# Antibody Fv designs against a Streptomyces ATP-binding protein

The target is an ATP-binding protein from Streptomyces, possibly a single domain of it. The binding site spans a helix, the strand that follows it and the C-terminal stretch of the chain.

Target sequence: MPSSPDTLTYSLTLPAKPTSSRIARVATRAALQGHGLEDMADAVVQVVGELIACACRFTPGGEMYVSLRYREGALRVVLYDGHRRHEHPRLVEACDARRRVALRVLGCVVRECDGEWGFGEAREPGGGTRMWAVVPWRGARGYAGVE

Starting Fv: VH: QVQLVQSGAEVKKPGSSVKVSCKASGGGIRDDQISWVRQAPGQGLEWMGWITLILGRLNYAQKFQGRVIITADESSNTAYMELNSLKSEDTAVYYCAKNDLYPRGGYYEGRSPYFEIWGQGTMVTVSS VL: DIVLTQTPLSLPVSLGDQASISCRSSQSFLHSDGNSLVHWYLQKPGQSPKLLIYKVSNRASGVPDRFSGSGSGTDFTLKISRVEAEDLGVYFCSQKGLGNRITFGAGTKLELK

Here is the predicted structure of the unmutated complex.
Amino acid sequence: MPSSPDTLTYSLTLPAKPTSSRIARVATRAALQGHGLEDMADAVVQVVGELIACACRFTPGGEMYVSLRYREGALRVVLYDGHRRHEHPRLVEACDARRRVALRVLGCVVRECDGEWGFGEAREPGGGTRMWAVVPWRGARGYAGVE
Amino acid sequence: QVQLVQSGAEVKKPGSSVKVSCKASGGGIRDDQISWVRQAPGQGLEWMGWITLILGRLNYAQKFQGRVIITADESSNTAYMELNSLKSEDTAVYYCAKNDLYPRGGYYEGRSPYFEIWGQGTMVTVSS
Amino acid sequence: DIVLTQTPLSLPVSLGDQASISCRSSQSFLHSDGNSLVHWYLQKPGQSPKLLIYKVSNRASGVPDRFSGSGSGTDFTLKISRVEAEDLGVYFCSQKGLGNRITFGAGTKLELK
């Protein structure tokens, strides 16, 4: 029996490596299926893949934390990587510009699903970058071609 | 400032095909969603489909599935709509329209799609 | 696909009148994610449609404040507090439906009596 969609809470800590992308995508699809959210899988799995690819560029070999949470018709994906925020405003601006380019595909997927996304400084001590996406259930079904 | 400029009016016979072009200027189309919308004389707006070039994705209205082909060429910054097996009922003005799937600014937030930029329209007349 | 029903189909007015146009969606949400957002376009004679109101109530750039939008669920309304000659034309609502397909209402023609 699948669990209620509103109980989906799922997280992983993984090294920022290409093999972690495969593991996280498989686990994500399985978690969605187990909560009756399989119609979201095409969109959400792609979002997870794009977030991990970005983390691999900015913190190769570092550690990353991926979190999924479904509440009230939308899935929230959050990824924390270890990329320390630069102290100088010019370097922050340049680094953010590079990250925006790296997340271009994610942005288009999320927008096609009528969702939201962003990134910024992680609130945790020691720094890092938090990237996030909110993917509405209705939009993710439309992305998959489900009517 | 982005503009969409469409190809000129066409007169076609029933059973033939038409291909309308939509060239963007003032910005690339790679990150855009380009829709095609038609309007028969004296009638309302009818969405035909869209292409999202960066994702390689297409979506067609059920009514036009099998008759419409939407393509884009990033190098010429041009989208195309081809409608096959034309009938007199296909006489209409054909518009392209876009929304920006990747807006500029700090944090990026998604928005339900709406068409901010429209082409000038291309009249296609289908008559014997 | 969803159906957007606009009423009235024709709205005769005198300049300075208030005008109200309705758009009703055939589909209600089964989830509370708020994806039933309606947009409004104005098409003047001989012109392409132009965005007027997006996401129910937000005026597009350059749209005067005499235009207002409201609504929720399946019922949406566009109001014009004082109709001016430049407001004449056909008003269309639109919504993204299931399967990520777009629907337009049939249009409401705002015209002089």

Residues marked VH or VL belong to the antibody, and all others to the target. Numbering runs sequentially along each chain and follows no antibody scheme. All structures and outcomes here are computed predictions, untested by experiment.

At the start, CDR-H1 and CDR-H2 lie against the helix from Arg104 to Glu112, CDR-H3 reaches the strand around Trp117 and Phe119, and VL meets Asp114 and the C-terminal stretch. Each design is made from the running best, initially the starting Fv, and compared with it.

## 1. VH Arg57Lys and VH Tyr108Ser

This design is expected to be a weaker binder. In the starting Fv, VH Arg57 in CDR-H2 forms a salt bridge with Glu112 and a hydrogen bond to the Tyr143 backbone, while VH Tyr108 in CDR-H3 rests against Arg100 and Trp117. Lysine keeps the charge but has fewer hydrogen-bond donors, and serine lacks the ring. The variant cannot be placed reliably on the target, and either replacement could be responsible.

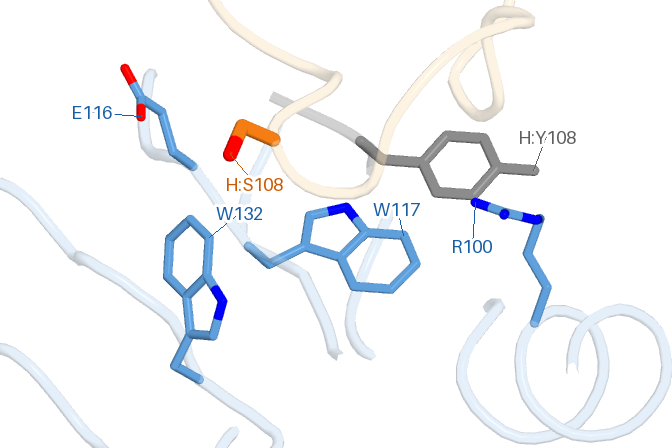
VH Tyr108Ser near Arg100, Glu116, Trp117 and Trp132, with the old side chain in gray, the new one in orange and target residues in blue. Here and below, any dashes link polar atoms that lie close in one sampled model; the discussion ignores those that don't recur across predictions.

## 2. VH Ile54Val and VH Tyr108Asn

A weaker binder is expected from this pair. VH Ile54 in CDR-H2 covers Arg104, Val105 and Cys108 on the helix. Valine offers that patch less hydrophobic surface, and asparagine removes the VH Tyr108 ring. The modelled complex is too uncertain to show which matters, and the starting Fv remains the running best.

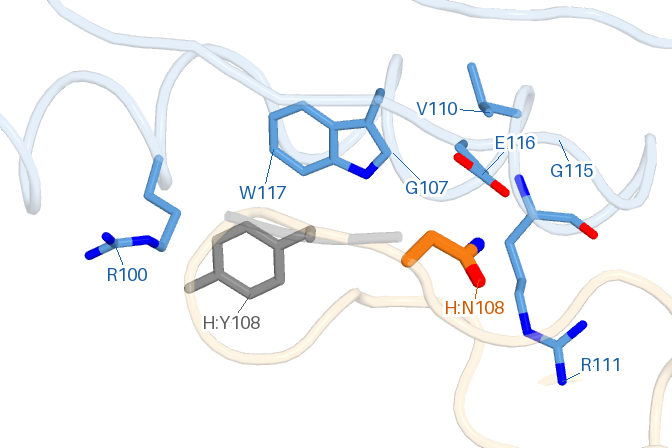
VH Tyr108Asn with Arg100, Arg111, Glu116 and Trp117 among the target residues drawn.

## 3. VH Asn99Asp and VH Glu109Gly

With these CDR-H3 replacements, the Fv is expected to be a much stronger binder. VH Asn99 has no consistent contact, whereas the similarly sized aspartate forms a salt bridge with Arg111. VH Glu109 only grazes Arg111 and Gly115, and the glycine lies lightly against Glu116 and Trp117.

Elsewhere, VH Tyr108 gains a backbone hydrogen bond with Trp117, VL Asn100 gains a bond to the Gly139 backbone, and VL Leu98 leaves Arg138. Both the new charge pair and a more flexible loop may help. This design becomes the running best.

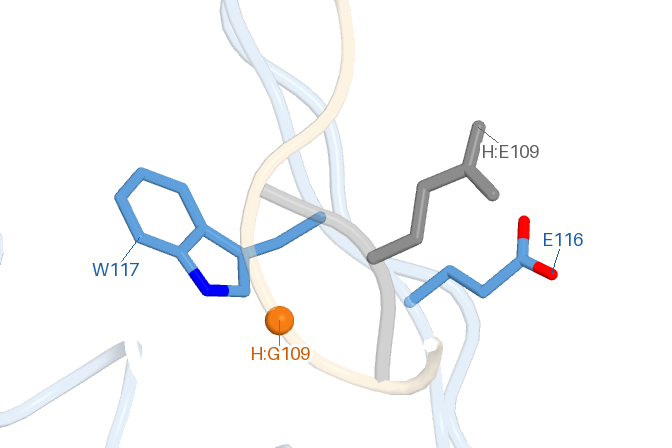
VH Glu109Gly beside Glu116 and Trp117.

## 4. VH Tyr108Asn and VL Phe29Val

The design is expected to bind about as well as the running best. VH Tyr108 touches Arg100, Trp117 and Phe119, but asparagine only skims the strand. In CDR-L1, valine loses the contact that VL Phe29 makes with Arg138. New backbone hydrogen bonds, from VH Tyr107 to Phe119 and from VH Gly109 to Trp117, may compensate. Neither replacement is kept.

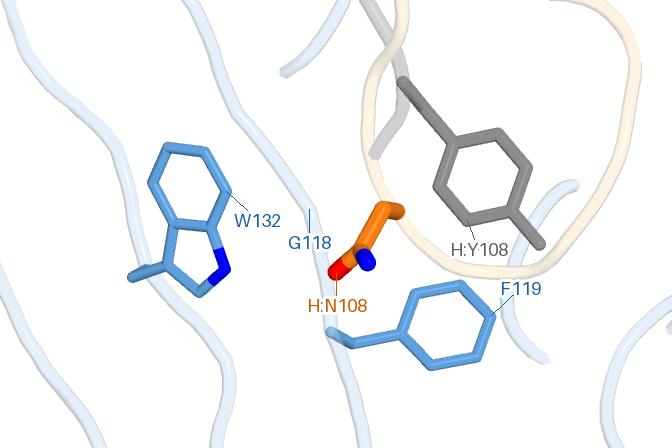
VH Tyr108Asn near Gly118, Phe119 and Trp132, with the old binder laid onto the new pose.

## 5. VH Asp99Ser

This single replacement is expected to give a much weaker binder. Neutral serine cannot form the salt bridge with Arg111, and the model no longer settles on a dependable binding position. With nothing else changed, the result suggests that this carboxylate is an anchor of the interface.

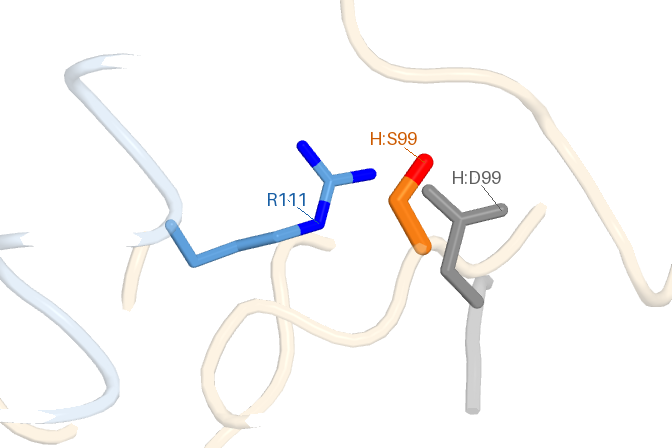
VH Asp99Ser beside Arg111, with the variant laid onto the earlier design's pose.

## 6. VH Thr52Val and VH Gly106Ala

Together, these are expected to make a weaker binder. VH Thr52 in CDR-H2 sits against Cys108, which valine hardly reaches in this model. In CDR-H3, alanine loses the faint contact of VH Gly106 with Phe119, and VH Tyr108 loses a backbone hydrogen bond with Trp117. Alanine may restrict the loop, but the two effects cannot be separated, and the pair is dropped.

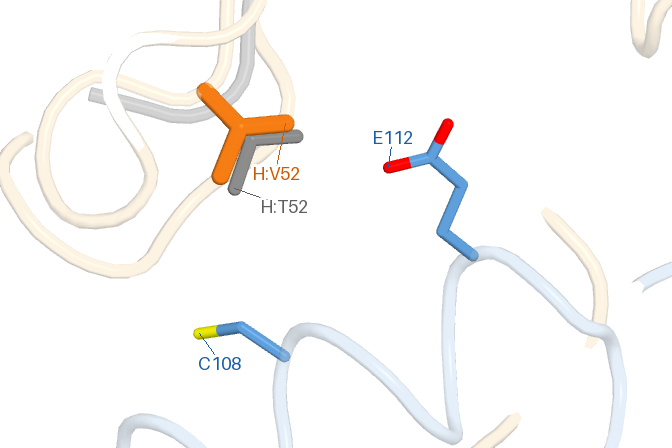
VH Thr52Val near Cys108 and Glu112.

## 7. VH Tyr108Glu and VL His31Gly

Expected binding is essentially unchanged. Glutamate gives up the tyrosine's contacts with Arg100 and Phe119 and only brushes Trp117. VL position 31, in CDR-L1, has no stable contact before or after. VH Tyr102 and VH Pro113 gain hydrogen bonds with Arg100 and Arg111 respectively, while VL Asn100 loses one to Glu112. As in design 4, the VH Tyr108 ring appears dispensable in this background. Design 3 remains the running best.

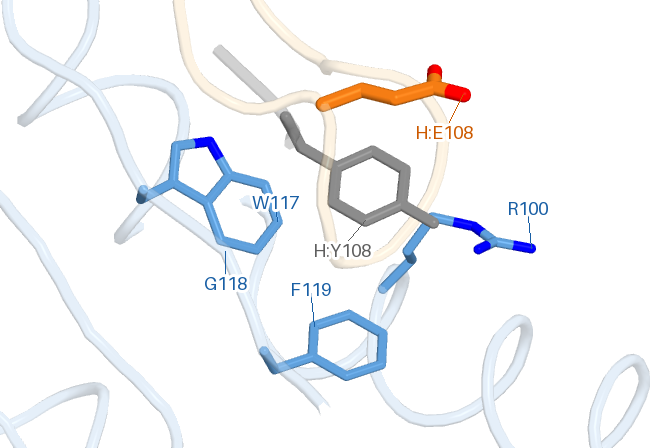
VH Tyr108Glu near Arg100, Trp117, Gly118 and Phe119.

## 8. VH Tyr114Asp and VL Lys96Asp

The result is expected to be a much weaker binder. VL Lys96 in CDR-L3 forms a salt bridge with the target's Asp114 and a hydrogen bond to the Glu112 backbone. VH Tyr114 in CDR-H3 makes no lasting contact. The variant has no trustworthy binding position. Reversing a charge beside an acidic patch is a plausible cause, although losing the tyrosine could also unsettle CDR-H3.

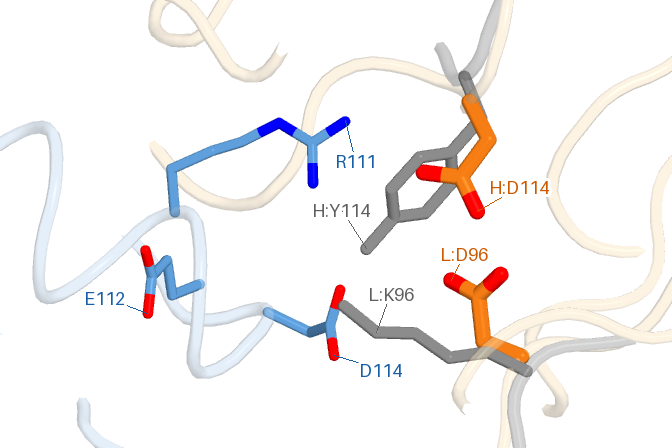
VL Lys96Asp and VH Tyr114Asp near the target's Arg111, Glu112 and Asp114, with the variant laid onto the earlier design's pose.

## 9. VH Gln33Phe and VL Gly99Leu

This design is expected to be a stronger binder. VH Gln33 in CDR-H1 scarcely meets Arg111 and Glu112, whereas phenylalanine lies against both and against Cys108. In CDR-L3, leucine turns the glancing contact of VL Gly99 into close packing with Gly145, Val146 and Glu147.

VH Ser112 gains a backbone hydrogen bond with Arg111, and VL Arg101 loses its salt bridge to Glu147. Both larger hydrophobic side chains seem to fill spare space, and both enter the running best.

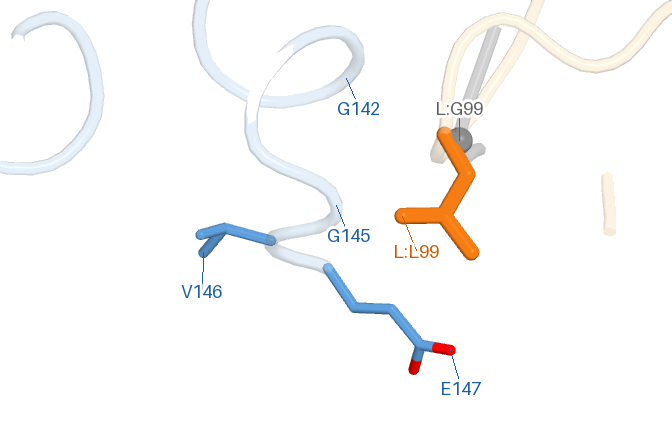
VL Gly99Leu beside Gly142, Gly145, Val146 and Glu147.

## 10. VH Thr52Val

On its own, this replacement is expected to yield a stronger binder. Both threonine and valine touch Cys108, and VH Tyr108 loses its packing against Trp117, so the contacts do not explain the gain. A methyl in place of a hydroxyl may suit the nonpolar surroundings, which now include VH Phe33. The contrast with design 6 could reflect that new background or the absence of VH Gly106Ala. This becomes the running best.

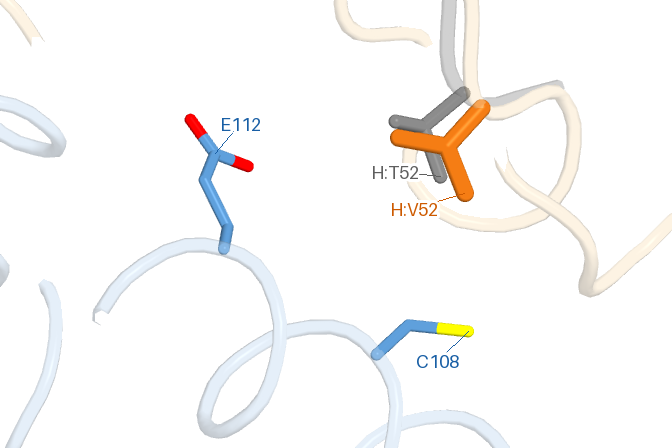
VH Thr52Val beside Cys108 and Glu112.

## 11. VL Asn100Asp

Here the expectation is a much weaker binder. VL Asn100 in CDR-L3 hydrogen-bonds to the backbones of Glu112 and Gly139 and lies against Gly142. Aspartate lacks the amide donor and brings a negative charge near Glu112 and Asp114. VL Leu99 also loses Val146. A new salt bridge between VH Asp32 and Arg111 apparently cannot make up for this.

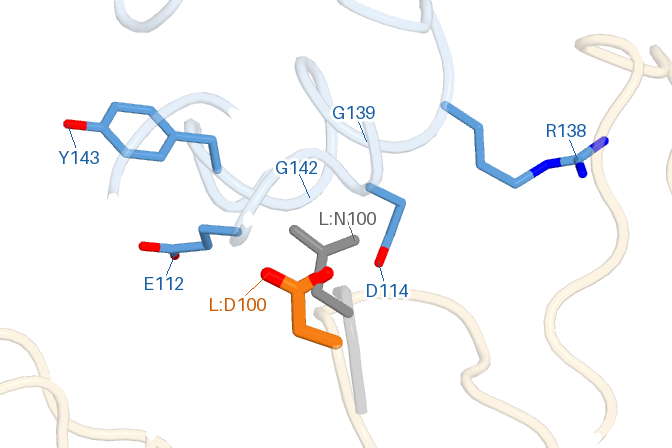
VL Asn100Asp among Glu112, Asp114, Arg138, Gly139, Gly142 and Tyr143.

## 12. VH Phe33Leu

The leucine variant is expected to be a weaker binder. It holds none of the phenylalanine's contacts with Cys108, Arg111 and Glu112. VH Val52 also loses Cys108 and VL Asn100 loses its bond to Glu112, although VH Tyr102 gains contact with Arg104 and Trp117. Hydrophobicity alone seems insufficient here, and the ring's reach and flat face probably matter.

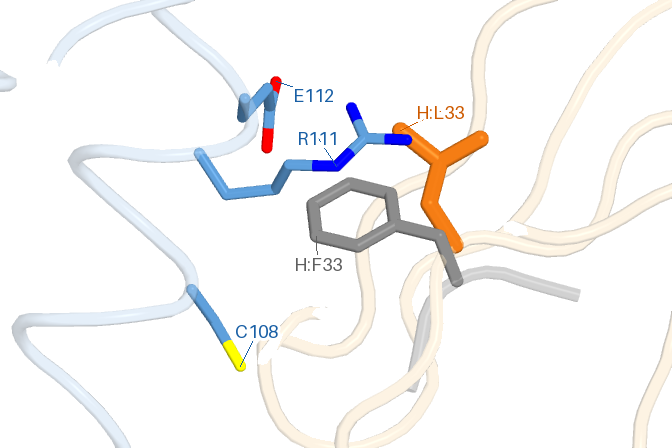
VH Phe33Leu near Cys108, Arg111 and Glu112.

## 13. VH Tyr107Arg and VH Gly109Ser

These CDR-H3 replacements are expected to leave binding about the same. In the running best, VH Tyr107 lies along Phe119 and Gly120, and the two positions form backbone hydrogen bonds with Phe119 and Trp117. Arginine instead forms a salt bridge with Glu116 and leans on Trp132, while serine just reaches Gly115 and Glu116. One set of contacts seems to substitute for another, and the pair is not kept.

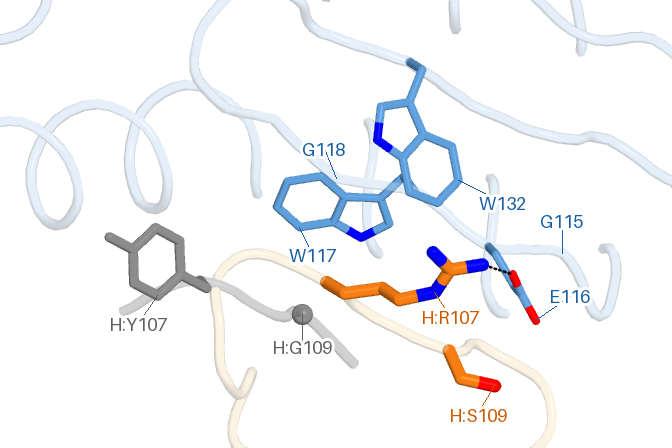
VH Tyr107Arg and VH Gly109Ser near Gly115, Glu116, Trp117, Gly118 and Trp132, with the old binder laid onto the new pose.

## 14. VH Tyr107Val and VH Pro113Trp

This pair is expected to produce a much weaker binder. Valine trades the tyrosine's hold on Phe119 and Gly120 for Glu116 and Trp132. Where VH Pro113 hardly meets Arg111, tryptophan presses against it and hydrogen-bonds to Asp114.

Backbone pairing with the target shifts from VH Gly109 to VH Tyr108 and VH Gly110. VL Leu37 loses Asp114, and VL Asn100 loses its bond to Gly139. The bulky tryptophan may displace VL despite its own new contacts, but the valine could also be at fault.

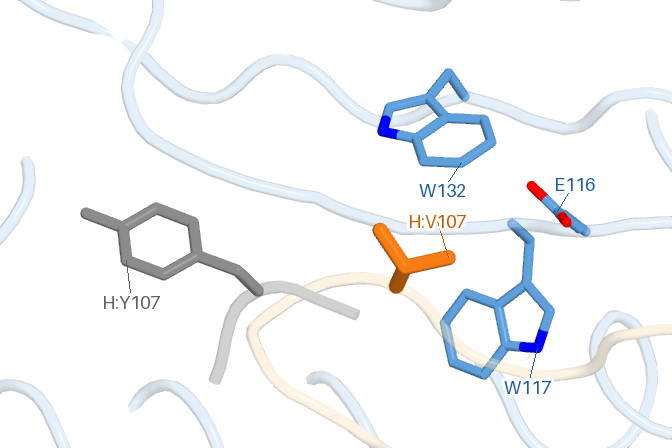
VH Tyr107Val near Glu116, Trp117 and Trp132, with the old binder laid onto the new pose.

## 15. VL Asn100Ala

A much weaker binder is expected. Alanine loses the hydrogen bonds to Glu112 and Gly139 and the contact with Gly142, and VL Leu99 again leaves Val146. Since alanine is uncharged, repulsion need not be the whole story in design 11. Both results point to the asparagine amide itself.

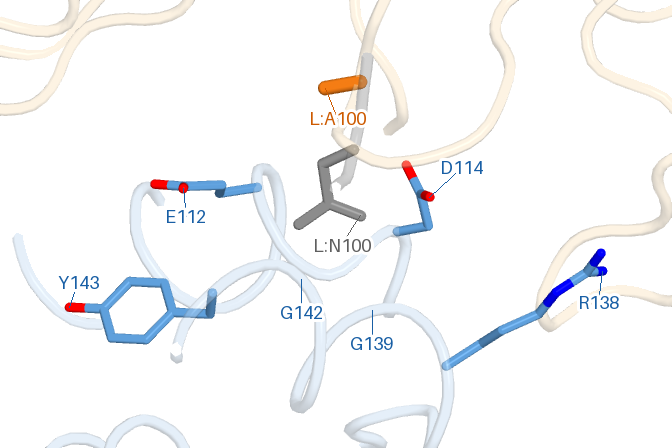
VL Asn100Ala among Glu112, Asp114, Arg138, Gly139, Gly142 and Tyr143.

## 16. VH Arg57Pro

With proline here, the Fv is expected to be a much weaker binder. Proline can supply neither the salt bridge to Glu112 nor the hydrogen bond to Tyr143, and it may distort CDR-H2. As with the lysine-containing design 1, the model finds no convincing placement on the target.

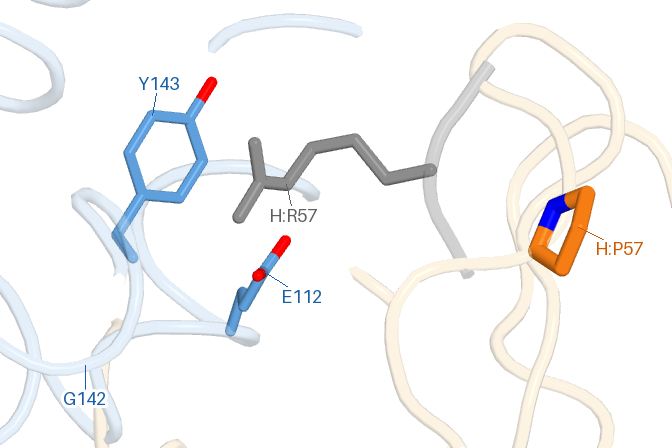
VH Arg57Pro near Glu112, Gly142 and Tyr143, with the variant laid onto the earlier design's pose.

## 17. VH Tyr107Arg

Alone, this replacement is expected to make little difference to binding. Arginine keeps the backbone hydrogen bond and packing with Phe119 but leaves Gly120. It forms a salt bridge with Asp96, perhaps offset by the like charge of nearby Arg85, and VH Tyr108 gains a hydrogen bond to Glu116. The arginine's partner differs from that in design 13, suggesting an adaptable loop. The running best is unchanged.

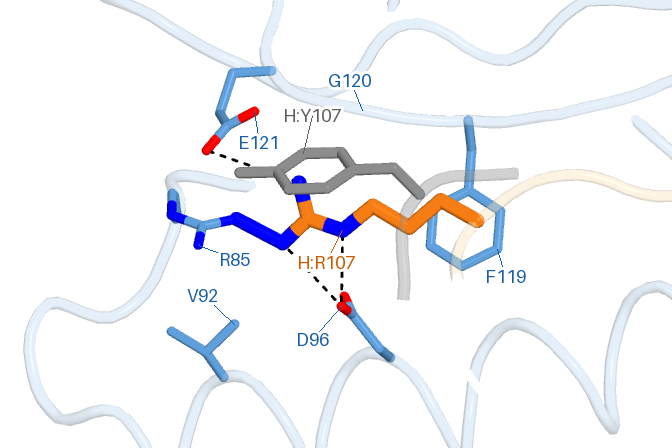
VH Tyr107Arg near Arg85, Val92, Asp96, Phe119, Gly120 and Glu121.

## The final design

Design 10 is the best overall, carrying VH Gln33Phe, VH Thr52Val, VH Asn99Asp, VH Glu109Gly and VL Gly99Leu. It is expected to be a much stronger binder than the starting Fv, and its interface is predicted with confidence.

Final Fv: VH: QVQLVQSGAEVKKPGSSVKVSCKASGGGIRDDFISWVRQAPGQGLEWMGWIVLILGRLNYAQKFQGRVIITADESSNTAYMELNSLKSEDTAVYYCAKDDLYPRGGYYGGRSPYFEIWGQGTMVTVSS VL: DIVLTQTPLSLPVSLGDQASISCRSSQSFLHSDGNSLVHWYLQKPGQSPKLLIYKVSNRASGVPDRFSGSGSGTDFTLKISRVEAEDLGVYFCSQKGLLNRITFGAGTKLELK

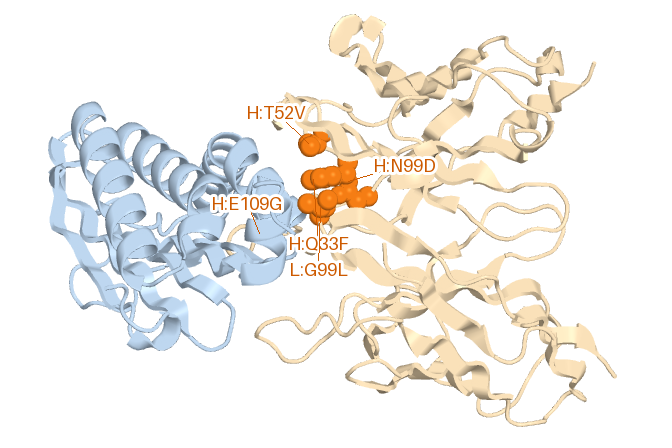
The final complex, with the target in pale blue, the binder in pale orange and side chains that differ from the start as orange spheres.

## What this target wants from a binder

The predictions favor complementary charges along the helix and the loop after it: VH Asp99 for Arg111, VH Arg57 for Glu112 and, on evidence from a paired change, VL Lys96 for Asp114. They also favor the amide of VL Asn100, which bonds to the backbones of Glu112 and Gly139.

Around Cys108, the models prefer an aromatic ring at VH 33 and valine at VH 52, alongside VH Ile54 and VH Leu55. VL Leu99 covers the C-terminal tail, though its benefit is never isolated. Along the strand, CDR-H3 makes backbone hydrogen bonds and tolerates several side chains at VH 107 to 109, without predicted gain over the running best.

The changes to avoid, by these predictions, are removing the charged anchors, the VL Asn100 amide or the VH Phe33 ring, and placing acidic residues near Glu112 and Asp114. Added bulk at VH 113 is also suspect.